# Nanobody variants against an amidase-like protein

The target was an N-acetylmuramoyl-L-alanine amidase-like domain-containing protein from Gammaproteobacteria, possibly a single domain of it. The binder was a 118-residue nanobody (VHH).

Target sequence: MSGNIGANPISPYTITVNKQLNQKNKKQEYVKGLGIISRRISYIPASAIDKEVINKLQTGDYVGIYSTKRGLDVSHVGIIIKDHNNIWFRNASSLAKNRKVVDSPFIRYMATKPGIVVLRDKTDQYP

Starting nanobody: ELQLVESGGGLVQAGGSLTVSCAASGRPISDLLMGWSRQAPGKERELVAVINNRGNTNYADTVKGRFTISRDNAKNTLYLQMNSLKPEDTAMYYCAARDPWAGSPTYWGQGTQVTVSG

Numbering runs sequentially along each chain and follows no antibody scheme. The site on the target comprised the loop S11–T14, the strand residues I15, V17, P45 and Y66, the loop residues A46, S47, A48 and D50, and the helical residues K51, E52, V53 and N55.

All structures and effects described here were computed, and none was confirmed by experiment. Each variant was made from, and compared with, the best design so far, called the baseline.

## CDR3 and the target helix

A96I/G103V was predicted to improve binding. In the binder's CDR3, I96 lay against target Y13 as alanine had, and neighbouring A97 gained a backbone hydrogen bond to that tyrosine. Binder G103 had only grazed target E52, whereas valine rested on target K51 and N55. The added nonpolar surface may have filled out the interface, though the two effects could not be separated. Both replacements entered the baseline.

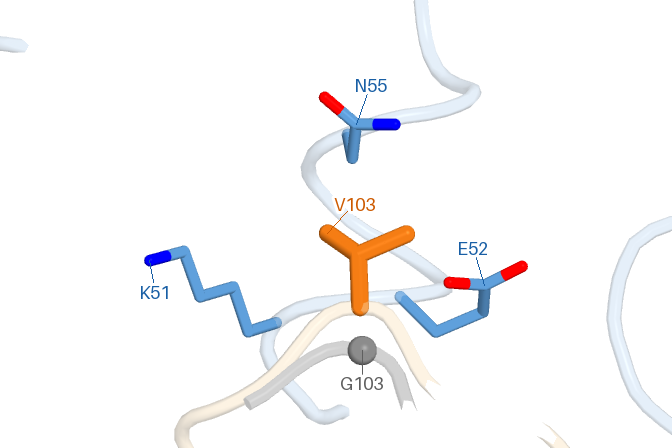
G103V beside target K51, E52 and N55, with the old side chain in gray, the new one in orange and target residues in blue. Dashes in these pictures mark polar contacts in a single prediction; the description keeps to bonds found in a majority of the models.

With W101L, predicted affinity was higher. Tryptophan and leucine alike only brushed target K51, but binder R98 gained a backbone hydrogen bond to target Y13. The benefit may therefore have been indirect, through the way CDR3 settled. L101 was carried forward.

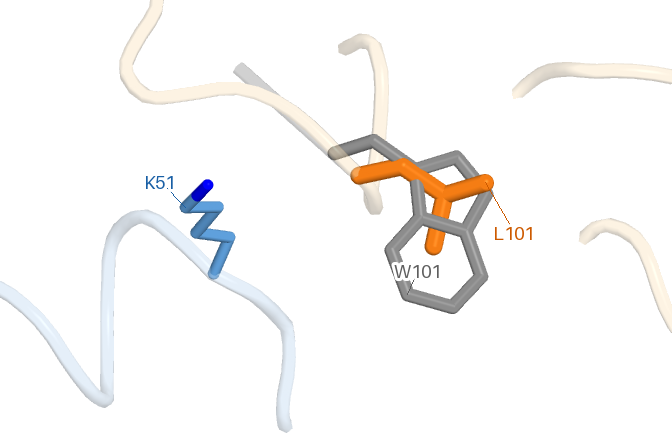
W101L beside target K51.

## CDR1 and CDR2 against the target loops

N52L made the modelled interaction much weaker. In CDR2, the asparagine had sat against target S47 and hydrogen-bonded to its backbone, and with leucine the nanobody could not be placed reliably. Leucine is similar in size but has no polar group, which suggests that the hydrogen bond mattered. The baseline kept N52.

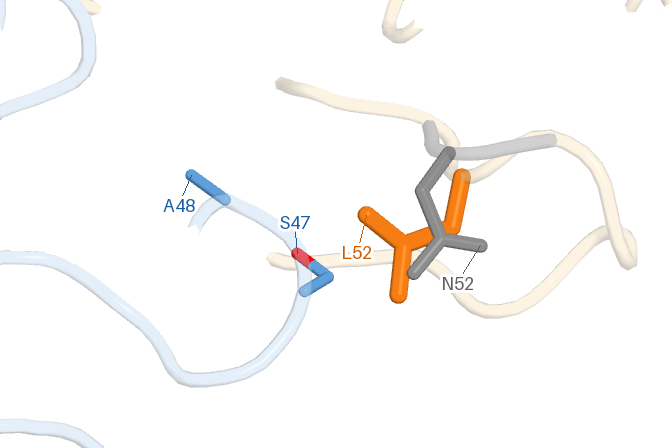
N52L overlaid on the baseline pose, with target S47 and A48.

For L33F, predicted binding was greatly reduced. The CDR1 leucine had nestled against target Y13 and A48 and made a backbone hydrogen bond to the tyrosine. The variant had no dependable binding mode, perhaps because a rigid ring did not fit the space that leucine occupied, and it was dropped.

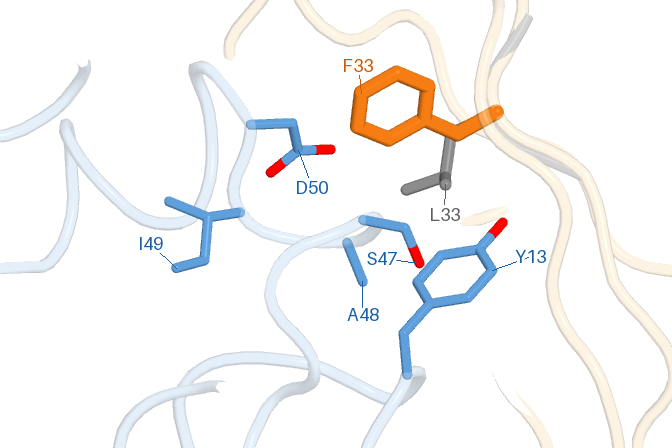
L33F overlaid on the baseline pose, with target Y13, S47, A48, I49 and D50.

N52R/T106S was expected to hurt badly. In the baseline, binder N52 bonded to the backbone of target S47, while T106 in CDR3 leaned on target P12 and Y13. No trustworthy complex emerged for the pair. A long, charged arginine could plausibly have disrupted the close contact at position 52, but its effect was not isolated. Neither replacement was kept.

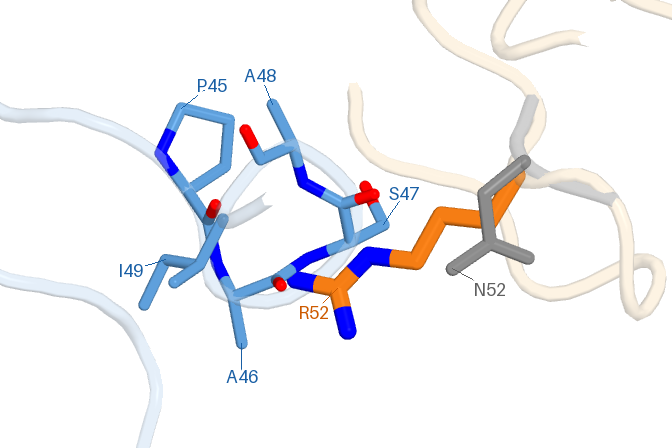
N52R overlaid on the baseline pose, with target P45 through I49.

N58D strengthened the modelled interaction. Like the asparagine before it, this CDR2 aspartate lay against target P45 and hydrogen-bonded to both the backbone and the side chain of target S47. The replacement added a negative charge with little change in shape, and the contacts did not explain the gain. D58 joined the baseline.

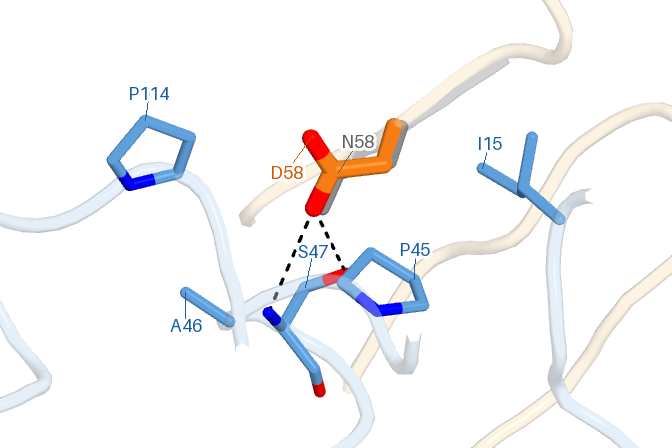
N58D with target I15, P45, A46, S47 and P114.

## Around target Y13, S47 and D50

Predicted affinity was far lower with R98L/T106Y. Binder R98 had tied two parts of the site together, forming a salt bridge with target D50, a hydrogen bond to S11 and a backbone hydrogen bond to Y13, while lying against Y13 and E52. Binder T106 had touched target P12 and Y13. The variant could not be positioned with confidence. Loss of the positive charge, crowding by the new tyrosine, or both may have been responsible, and the baseline stood.

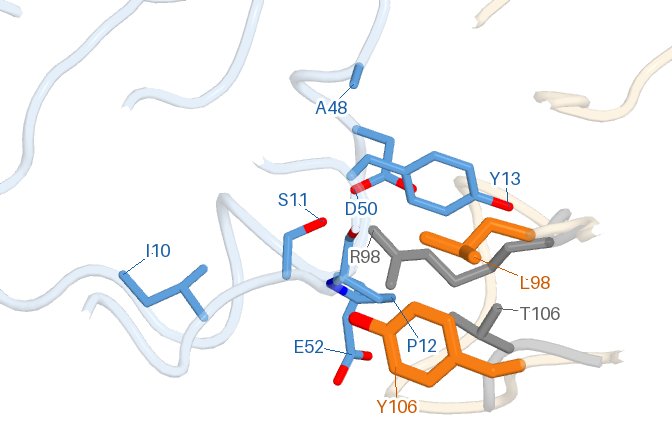
R98L/T106Y overlaid on the baseline pose, with target residues including S11, P12, Y13, D50 and E52.

R98H on its own was predicted to impair binding severely. Histidine kept the packing and backbone bond with target Y13 and formed hydrogen bonds to target Y13 and D50. However, the salt bridge disappeared, as did the contacts with target S11 and E52. Histidine is shorter and mostly neutral, so the position probably depended on arginine's reach and charge. R98 was retained.

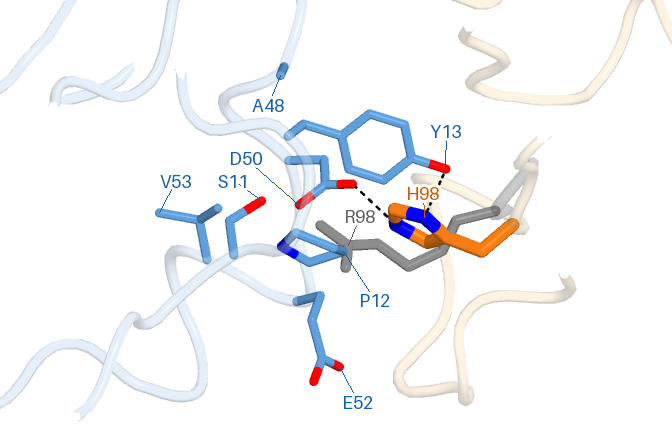
R98H with target residues including S11, Y13, D50 and E52.

D58S/T106S left predicted binding essentially unchanged. Binder S58 still met target P45 and hydrogen-bonded to S47, although the bond to that residue's backbone was gone. Binder S106 only skimmed target P12 and Y13, while binder P100 gained contact with target D50. The losses were apparently minor or offset, and the pair was not adopted.

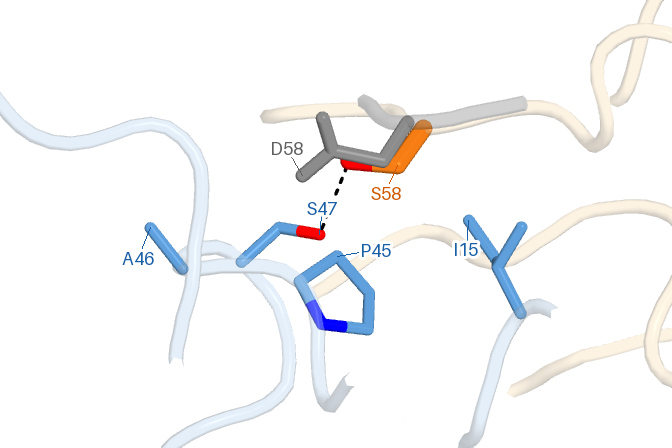
D58S with target I15, P45, A46 and S47.

With L33Q/G35I, the modelled interaction became much weaker. Binder L33 had fitted against target Y13 and A48, and G35 had lain just within reach of the same tyrosine. The variant gave no reliable arrangement. A polar amide in a nonpolar contact, or a branched side chain where there had been none, could each account for that. The baseline kept L33 and G35.

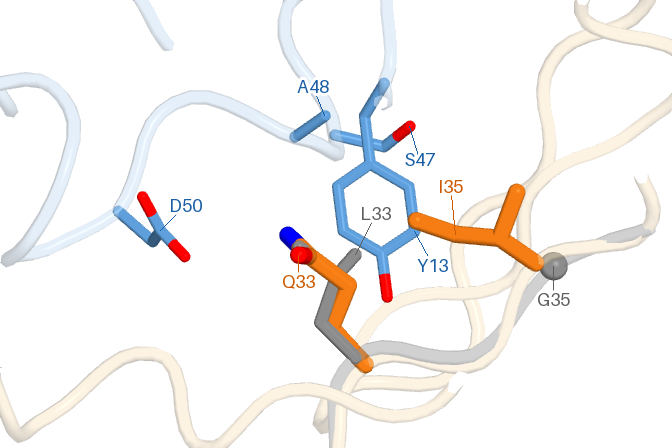
L33Q/G35I overlaid on the baseline pose, with target Y13, S47, A48 and D50.

## Along CDR3 and across to CDR1

I96L/A102Y was expected neither to help nor to hurt appreciably. Binder L96 kept the contact with target Y13 and also reached P12, which binder W108 now touched too. Binder Y102, like the alanine, hardly met target K51 and E52, and binder S104 lost its backbone hydrogen bond to target E52. Gains and losses may have cancelled, and the baseline stayed as it was.

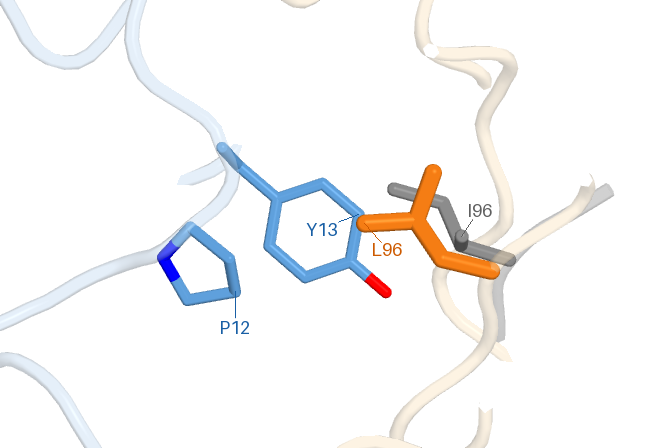
I96L with target P12 and Y13.

P100K lowered predicted affinity. Lysine preserved the backbone-to-backbone hydrogen bond with target K51, and both it and binder L33 gained contact with target D50, so the contacts did not account for the decline. One possibility is that proline's ring had held CDR3 in a favorable shape. P100 remained.

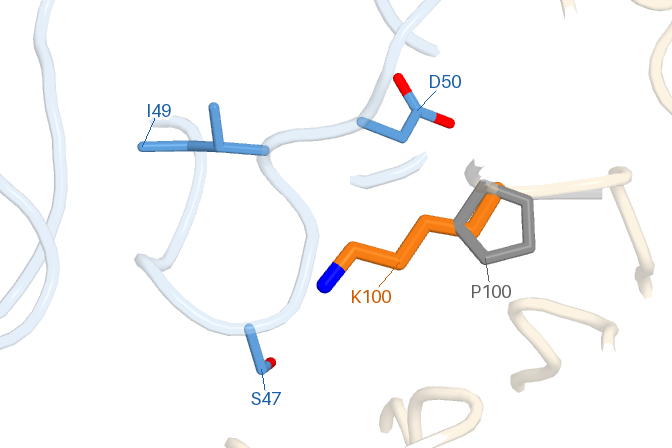
P100K with target S47, I49 and D50.

L33W/L101W sharply reduced predicted binding. Binder L33 had rested on target Y13 and A48, L101 had only brushed target K51, and the variant had no credible placement. Tryptophan at 101 reversed an earlier gain, while at 33 it may have been too bulky, as suspected for phenylalanine. The share of each was unknown, and both were discarded.

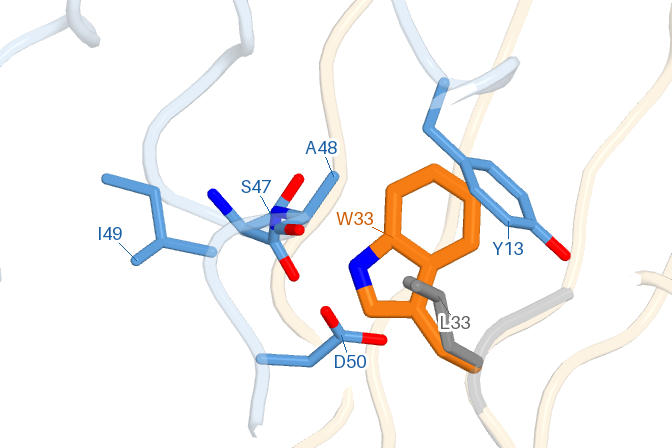
L33W overlaid on the baseline pose, with target Y13, S47, A48, I49 and D50.

After L101D, predicted affinity was about the same. Aspartate made only the glancing contact with target K51 that leucine had, and formed no salt bridge despite the opposite charges. This peripheral position seemed to accept either a nonpolar or an acidic side chain smaller than tryptophan. The baseline kept leucine.

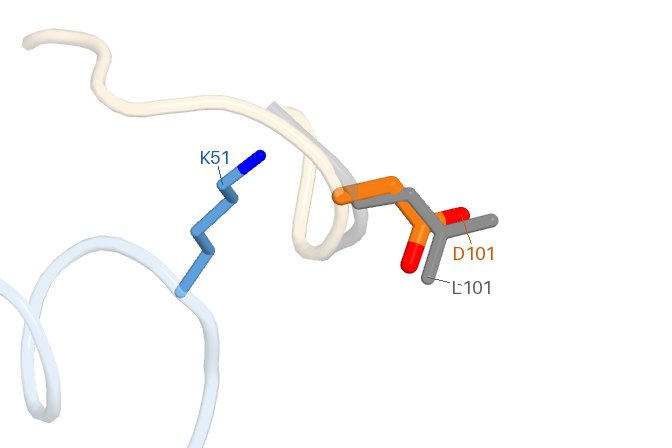
L101D beside target K51.

## The binder surface facing target Y13 and P45

G35Y was predicted to impair binding greatly. The CDR1 glycine had made only marginal contact with target Y13, yet with tyrosine no dependable complex was obtained. Glycine probably left room for the target's ring, a reading that also fits the earlier variant containing G35I. The replacement was not kept.

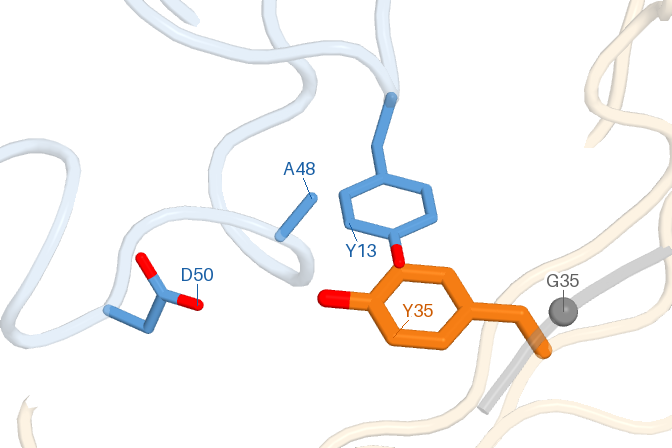
G35Y with target Y13, A48 and D50.

L33A/D58T gave a far weaker modelled interaction, and the nanobody shifted on the target. Binder A33 touched target S47 instead of Y13 and A48, and binder T58 touched target I15 instead of P45 and S47. Binder L47 and V50 lost their respective contacts with target T14 and Y13 and moved onto P45. Binder D61 reached target V17, while binder N52 lost its bond to the backbone of target S47. The new contacts apparently did not make up for the old ones, although neither replacement could be blamed alone. The baseline was retained.

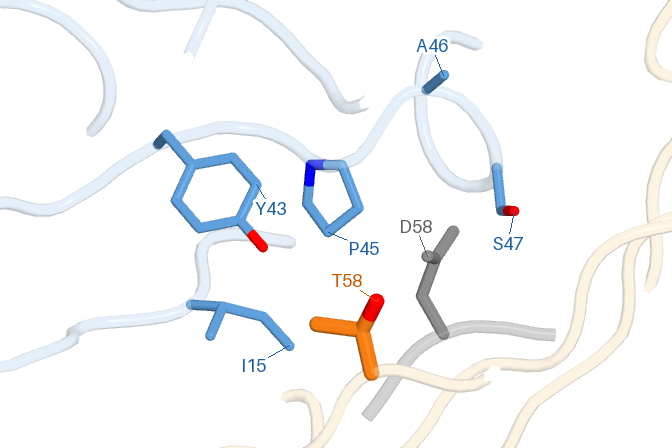
D58T with target I15, Y43, P45, A46 and S47.

## The whole interface

The best design overall carried N58D/A96I/W101L/G103V. Its predicted affinity was far higher than that of the starting nanobody, and its interface was modelled with moderate confidence.

Final nanobody: ELQLVESGGGLVQAGGSLTVSCAASGRPISDLLMGWSRQAPGKERELVAVINNRGNTDYADTVKGRFTISRDNAKNTLYLQMNSLKPEDTAMYYCIARDPLAVSPTYWGQGTQVTVSG

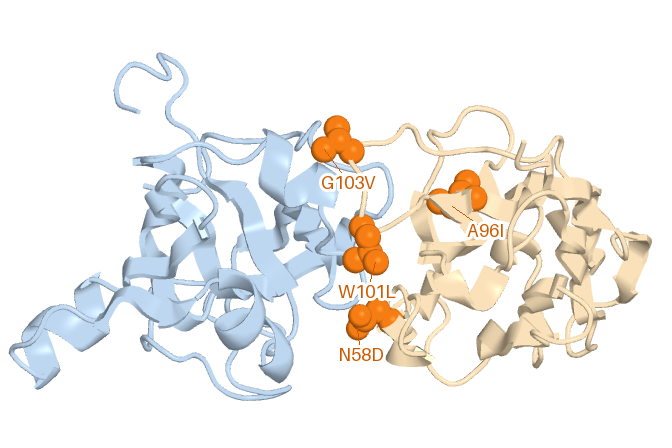
The whole final complex, with the target in pale blue, the binder in pale orange and the side chains that differ from the start as orange spheres.

The predictions favored a binder that surrounded target Y13 with medium-sized, mostly nonpolar side chains, namely L33, L47, V50, I96 and T106, backed by backbone hydrogen bonds from binder residues 33, 97 and 98. Leucine at binder position 33 and glycine at 35 looked especially important, since every variant that altered either fared far worse. The polar part of the site favored a long, positive arginine at binder position 98 to pair with target D50, and short hydrogen-bonding side chains facing target S47. These were asparagine at 52 and aspartate at 58, where serine was also tolerated in a double replacement.

Toward the target helix, the predictions favored proline at binder position 100, leucine or aspartate at 101, and valine at 103, which was tested only together with I96. They argued against aromatic bulk at binder positions 33 and 35, tryptophan at 101, lysine in place of P100, and any replacement that gave up the hydrogen bond of N52 or the salt bridge of R98.